# Designing a minibinder for a Rhodoferax CAP domain

How does a small protein grip a surface that offers few large side chains? This site on a CAP domain-containing protein from Rhodoferax sp. AJA081-3 combines a helix rich in serine, alanine and glycine with a strand and loops bearing a few aromatic rings. A binder must cover shallow surfaces while satisfying the polar groups it shields from water.

Target sequence: MTLINQARASSQTCGGVIYPAVAAVAWNSQLFDAAAGHSADMATQNYFSHTSLDGRTAGQRITAAGYSWTAYGENIAAGQSSTTSVMAGWMASAGHCSNIMNSNFTGVAVACVSNSSSAYNRYWTMNLGRQ

Starting 70-residue binder: QRLKELIRDILYYLANAFGYPLGEYMRRYLDFLAEEIYGNPEIFRGFLEMVEKRTKEAFEEFFEKFFRIE

Structure prediction before any mutation:
């Protein structure tokens, strides 16, 4: 949580595009329920995709968690062992950096689920939203 | 310590050579990945295989196999 708002508090360059500092986002438990559920599914069923095996999108997962969004974003990652590592990786990627710096979002959550039997062990999901 | 620094320097060199900008976040990310490569024999073996090929495709395949982002 702190790392996300630290990034948003400064101007950032995402893939050569300059984003001004933006307002802080608030942690949301419904976004967390969606993020944790997706990470758990990826970890237990051994896949890595924005689309769930049941065909649901991130927006559908967020809606199912009770969050009535007007906008949403999702960043996923697999294999990184810490929040600092995954955050650095997302900020170094233009599309993921732009999600984090998007001024339309007001809420965020990040989850990680581990499964030593899966391909990547750790599966990270960041869900961002606006109600 | 010295091997970790070598891994990091190789990651910097290859990323730069293949056109990935080495901004502050990319440097931080590669620093963290060097630690993970050093500490995991399977990932380290994959890293050595990637370095032997030294192509952009092999570099990207290494990350695809061990450190996915989407």
């Amino acid at each position: 949580m702190t790392l996300i708002n630290q990034a948003r508090a400064s101007s950032q360059t995402c893939g050569g595009v300059i984003y001004p500092a933006v307002a802080a986002v608030a942690w949301n438990s419904q976004l967390f329920d969606a993020a944790a559920g997706h990470s758990a599914d990826m970890a237990t069923q051994n896949y890595f995709s924005h689309t769930s095996l049941d065909g649901r999108t991130a927006g559908q997962r967020i809606t199912a968690a009770g969050y009535s969004w007007t906008a949403y974003g999702e960043n996923i990652a697999a294999g990184q062992s810490s929040t600092t590592s995954v955050m650095a990786g997302w900020m170094a990627s233009a599309g993921h950096c732009s999600n984090i710096m998007n001024s339309n979002f007001t809420g965020v959550a990040v989850a990680c689920v581990s499964n030593s039997s899966s391909a990547y062990n750790r599966y990270w999901t960041m869900n961002l939203g606006r109600q | 310590q010295r091997l970790k620094e070598l891994i990091r320097d190789i990651l910097y060199y290859l990323a730069n050579a293949f056109g990935y900008p080495l901004g502050e976040y990319m440097r931080r990310y590669l620093d963290f990945l060097a630690e993970e490569i050093y500490g995991n024999p399977e990932i380290f073996r994959g890293f050595l295989e990637m370095v032997e090929k030294r192509t952009k495709e092999a570099f990207e395949e290494f990350f695809e196999k061990f450190f996915r982002i989407e």

All structures and outcomes here come from computational prediction, and none is measured.

At the start, the binder's second helix lays Y25, M26, Y29 and F32 across the target helix between T84 and A92, while binder E36 hydrogen-bonds to target S81. The binder's last residues, R68 to E70, form a strand beside target I76 to A78. Each variant is made from and compared with the reference, the best design so far.

## 1. K4A/D31N

K4A/D31N is superior to the starting design by the score. Neither position, in the binder's first and second helices, touches the target steadily before or after. Binder E36 gains a hydrogen bond to target S85, which suggests an indirect effect that cannot be assigned to either edit. Both carry forward into the new reference.

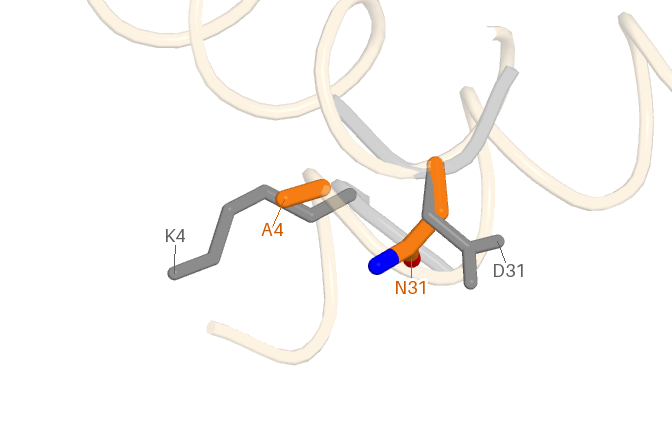
K4A/D31N, with old side chains gray and new ones orange; target residues, blue in these close-ups, are too distant to appear. In every panel, a dashed line is a polar contact in that particular model; the text follows the consensus of the predictions, so the two can differ.

## 2. L33R/F67M

L33R/F67M is far inferior by the score, and the model cannot place it reliably. In the reference, helical L33 grazes target Q80, and loop residue F67 rests against target G79 and Q80. Adding a charge or replacing a flat ring with a flexible chain could each disturb this patch.

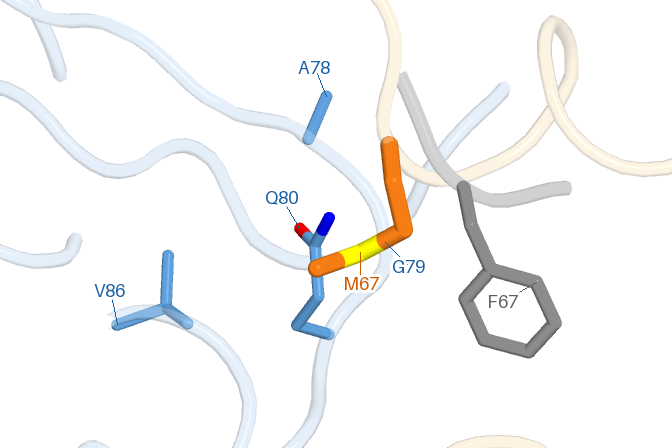
F67M overlaid on the reference pose, near target A78, G79, Q80 and V86.

## 3. F67L/R68K

With F67L/R68K, the design is much inferior and its placement uncertain. Binder R68 normally lies against target F48 and Y120, hydrogen-bonds to Y120, and uses its backbone to bond with A78 and Q80. Lysine keeps the charge but lacks arginine's flat guanidinium group. The loss of the F67 ring may also contribute.

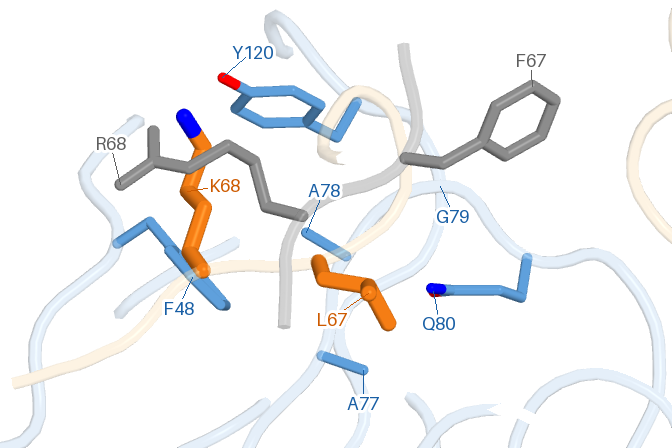
F67L/R68K overlaid on the reference pose, near target F48, A78, G79, Q80 and Y120.

## 4. K53S

K53S is level with the reference by the score. Neither lysine nor serine makes lasting target contact from this spot in the binder's third helix, which fits the lack of effect. The edit is not kept.

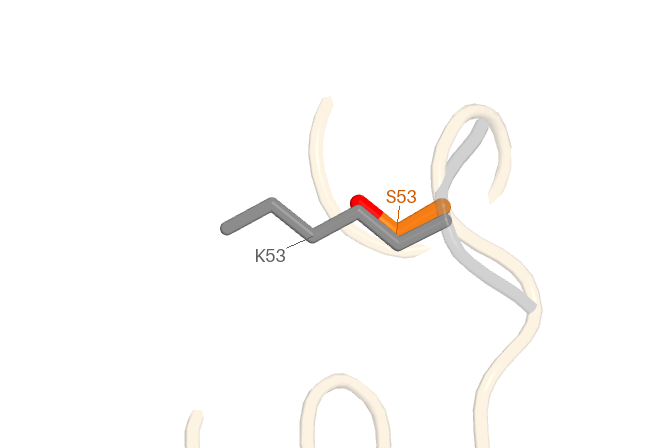
K53S, with no target residue close enough to draw.

## 5. R68L

On its own, R68L is inferior by a wide margin, leaving no dependable binding arrangement. Leucine could offer a nonpolar surface to target F48, but cannot replace arginine's side-chain hydrogen bonding beside target Y120. Hydrophobicity alone appears insufficient at this strand position.

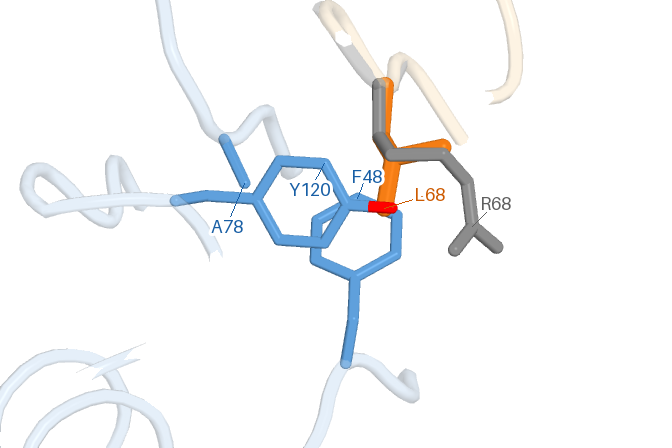
R68L beside target F48, A78 and Y120.

## 6. Y29F

Y29F is also far inferior, with no convincing docked structure. Binder Y29 covers target S85, A88 and G89 and hydrogen-bonds to Q80. Phenylalanine keeps the ring and removes only the hydroxyl, so that polar link is probably central to positioning the helix.

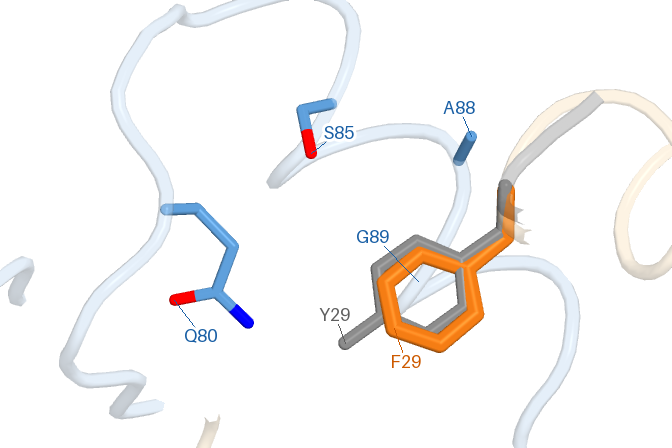
Y29F beside target Q80, S85, A88 and G89.

## 7. E64R/R68D

The score rates E64R/R68D greatly inferior, and the complex becomes uncertain. E64, in the binder's fourth helix, bonds to target Y120 through its backbone, which arginine could in principle preserve. The likelier problem is the short, negative aspartate at 68 facing aromatic rings, although the edits are not separated.

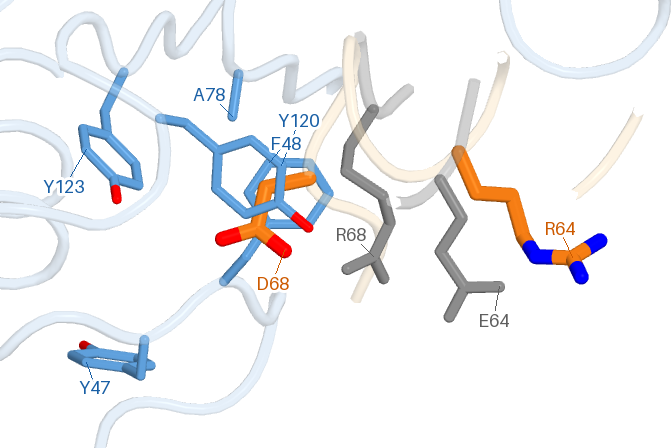
E64R/R68D overlaid on the reference pose, near target Y47, F48, A78, Y120 and Y123.

## 8. F44R/E64D

F44R/E64D comes out about even with the reference. Position 44, in the binder's third helix, has no steady target contact in either form, and D64 preserves the backbone bond to target Y120. Binder E36 loses its bond to target S85 without evident cost. Neither edit is retained.

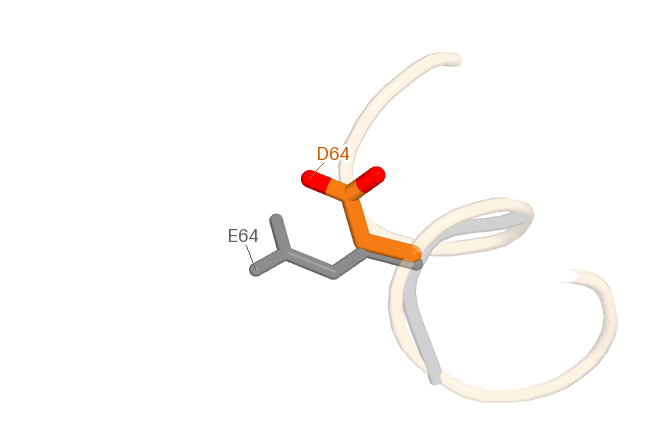
E64D, with no target residue near enough to appear.

## 9. Y29F/R68E

Y29F/R68E proves strongly inferior, and its position on the target is unresolved. It removes the hydroxyl directed at target Q80 and reverses the charge beside target F48 and Y120. Y29F alone already causes a large drop, so little can be learned about glutamate at 68.

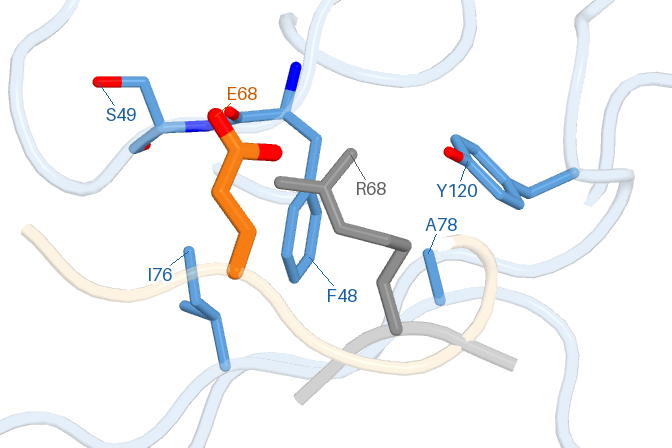
R68E overlaid on the reference pose, near target F48, S49, I76, A78 and Y120.

## 10. Y25F/E64D

By the score, Y25F/E64D is markedly inferior, with no trustworthy placement. Since E64D is tolerated in variant 8, suspicion falls on Y25F. Yet binder Y25 only packs against target M91 and A92 in this reference, with no steady hydrogen bond, so the contacts do not explain why its hydroxyl would matter.

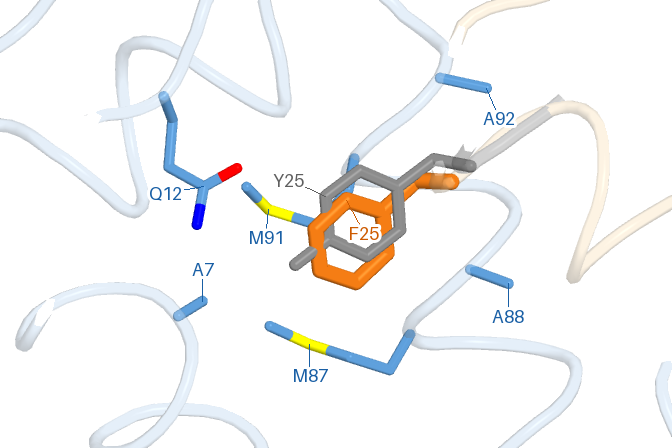
Y25F near target Q12, A88, M91 and A92.

## 11. I69P

I69P is heavily inferior and cannot be docked with confidence. Binder I69 sits against target G89 and H96, between two residues that pair their backbones with the target. Proline restricts the backbone and removes an amide hydrogen, so it probably distorts the strand as well as sacrificing isoleucine's packing.

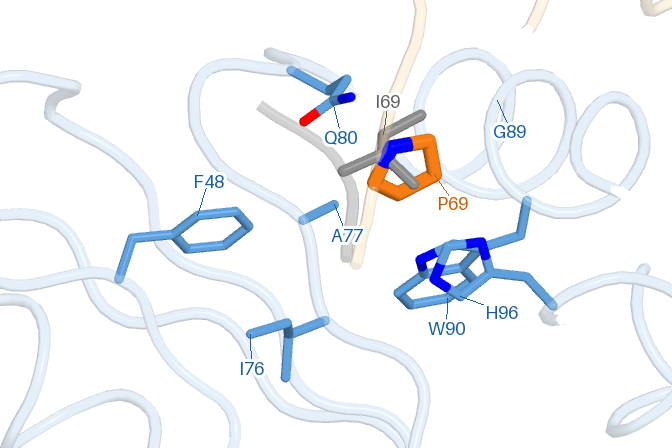
I69P near target I76, A77, G89, W90 and H96.

## 12. F66Y/E70L

F66Y/E70L is superior by the score. Position 66, in the binder's fourth helix, only brushes target A78, G79 and Y120 with either ring. L70 keeps glutamate's packing on target F48 and I76 and its backbone bonds to H50, I76 and H96, while adding packing on H50. Leucine plausibly suits these largely nonpolar neighbours better, though neither edit is tested alone. Binder Y25 also gains packing and a hydrogen bond with target Q12. This variant becomes the reference.

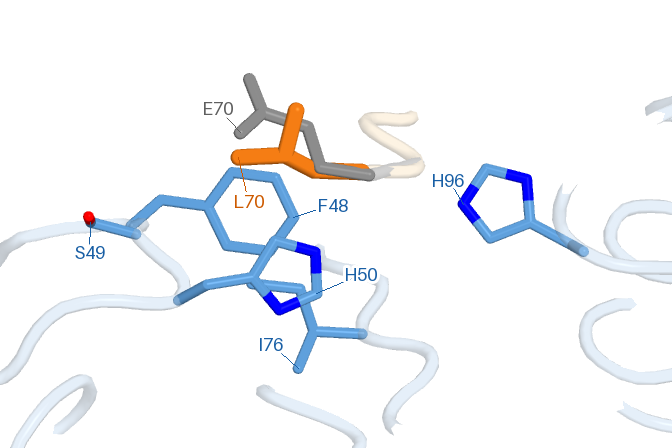
E70L among target F48, S49, H50, I76 and H96.

## 13. Y29M/R68V

Y29M/R68V falls far below the new reference, inferior by the score and without a reliable fit. Methionine lacks both the ring that covers the target helix and the hydroxyl that reaches target Q80. Valine is short and cannot offer target Y120 a side-chain hydrogen bond. Either loss could be responsible.

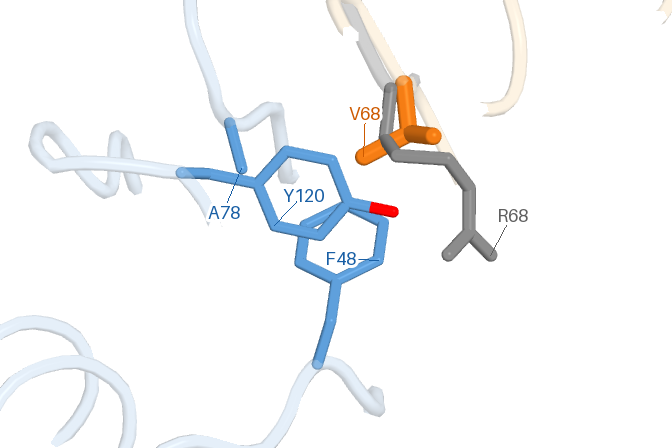
R68V beside target F48, A78 and Y120.

## 14. E36D/R68H

E36D/R68H is inferior by the score. Binder H68 still packs on target F48 and Y120 and bonds to A78 and Y120, but the backbone bond to Q80 disappears. A flat, nitrogen-bearing ring may partly mimic arginine. The shorter D36 keeps one hydrogen bond to target S81, losing the packing there and the bonds to S85 and the S81 backbone. Binder Y25 also leaves target Q12, and binder F32 leaves A88.

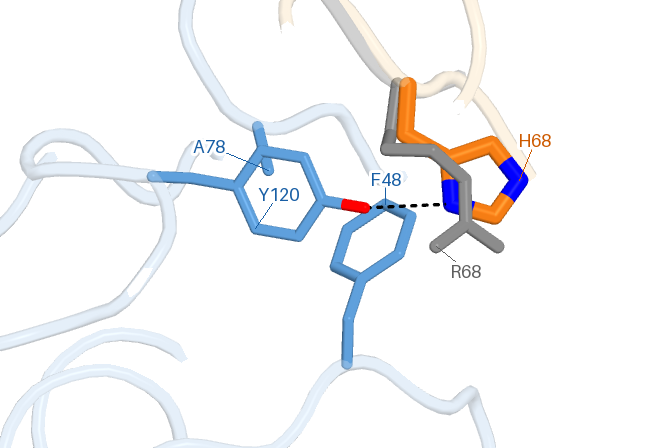
R68H beside target F48, A78 and Y120.

## 15. E36L/R68Y

For E36L/R68Y, the result is far inferior, with no settled binding geometry. Leucine cannot reproduce binder E36's hydrogen bonds to target S81 and S85. Tyrosine at 68 is flat and can hydrogen-bond, but may be too bulky beside target F48 and Y120. Their separate effects are unknown.

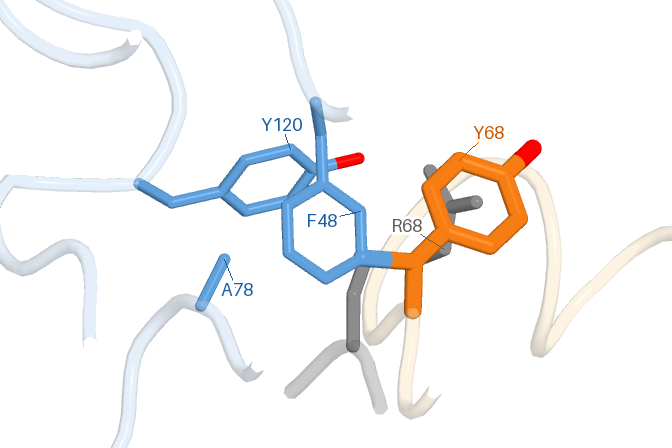
R68Y beside target F48, A78 and Y120.

## 16. E64K

E64K leaves the score essentially unchanged. Despite the charge reversal, binder K64 keeps the backbone hydrogen bond to target Y120, suggesting that the sign of the charge matters little here. The reference keeps E64.

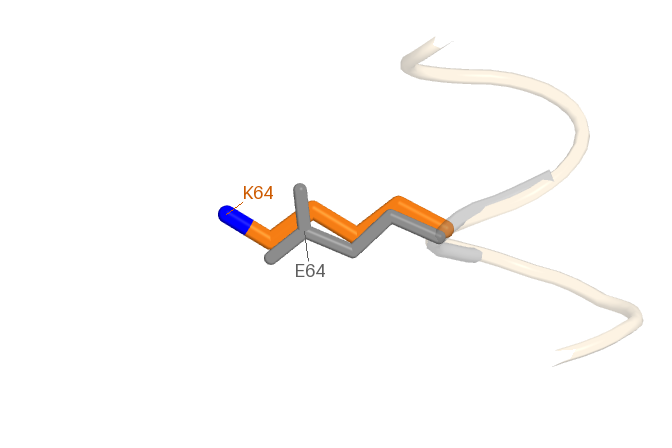
E64K, with no target residue within drawing range.

## 17. E64A

E64A is inferior by the score. Its backbone bond to target Y120 survives, but binder R68 loses its bond to Y120 and binder E36 its bond to target S85. As aspartate and lysine are tolerated, a polar side chain at 64 may support the interface indirectly, though the contacts do not show how.

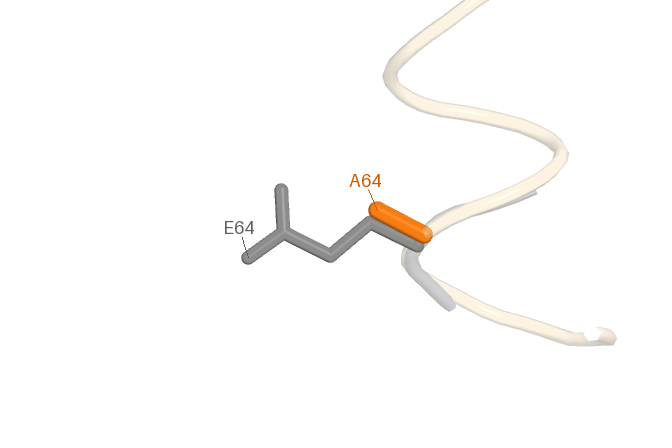
E64A, with no target residue close enough to show.

## 18. Y25W

Y25W is far superior by the score. Binder W25 retains a hydrogen bond to target Q12 and packing on M91 and A92, while trading packing on Q12 for A88. The broader indole probably covers this shallow helical surface better while still supplying a hydrogen-bond donor. W25 carries forward into the reference.

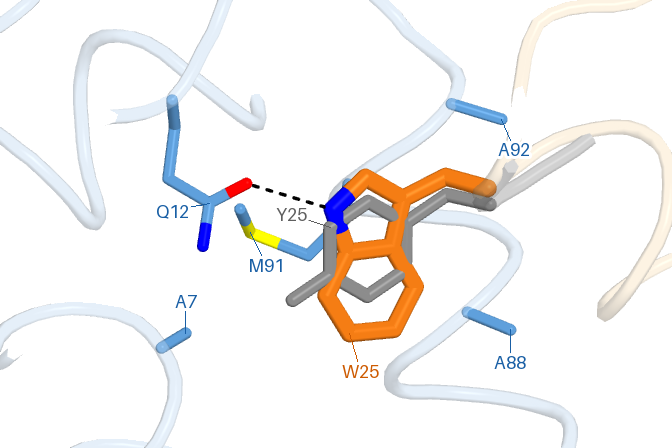
Y25W near target A7, Q12, A88, M91 and A92.

## 19. W25Y/E36T

W25Y/E36T is substantially inferior by the score. The restored Y25 packs on target M91 and A92 but misses A88 and the bond to Q12. Binder T36 keeps only a hydrogen bond to target S81, and binder F67 loses contact with target Q80. Undoing the tryptophan gain could explain much of the drop, leaving threonine's share uncertain.

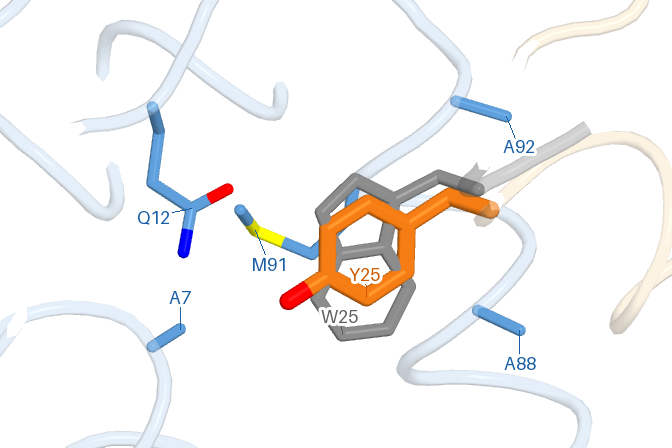
W25Y near target A7, Q12, A88, M91 and A92.

## What this target asks of a binder

The best design is variant 18, carrying K4A/D31N/Y25W/F66Y/E70L. It is far superior to the start by the score, and its interface is predicted with confidence.

Final sequence: QRLAELIRDILYYLANAFGYPLGEWMRRYLNFLAEEIYGNPEIFRGFLEMVEKRTKEAFEEFFEKYFRIL

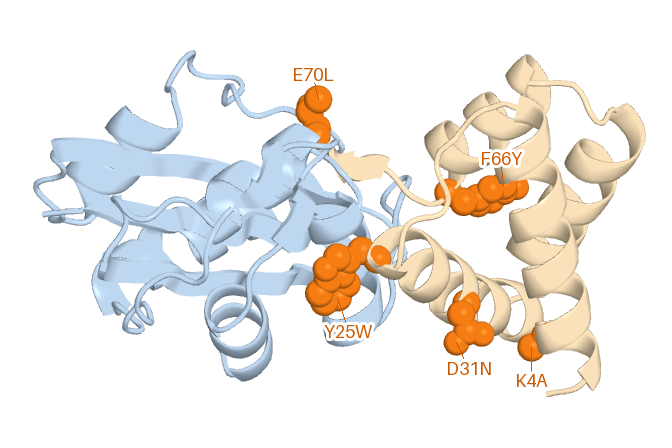
The final complex, with the target pale blue, the binder pale orange and side chains that differ from the start as orange spheres.

On the binder's second helix, the predictions favor broad rings that also hydrogen-bond: W25 reaching target Q12 and Y29 reaching target Q80. Binder M26 and F32 complete the cover over the target helix, though neither is varied. E36 appears to suit target S81 and S85, but its replacements all come with other edits.

Along the binder's terminal strand, they favor intact backbone pairing with target I76 and A78, arginine at 68 against target F48 and Y120, and isoleucine at 69. Leucine at 70 and phenylalanine at 67 are supported only by paired edits. Binder position 64 accepts either charge.

The predictions argue against removing the Y29 hydroxyl, replacing R68 with a purely nonpolar side chain, putting proline at 69 or trimming 64 to alanine. Phenylalanine at 25 is also suspect.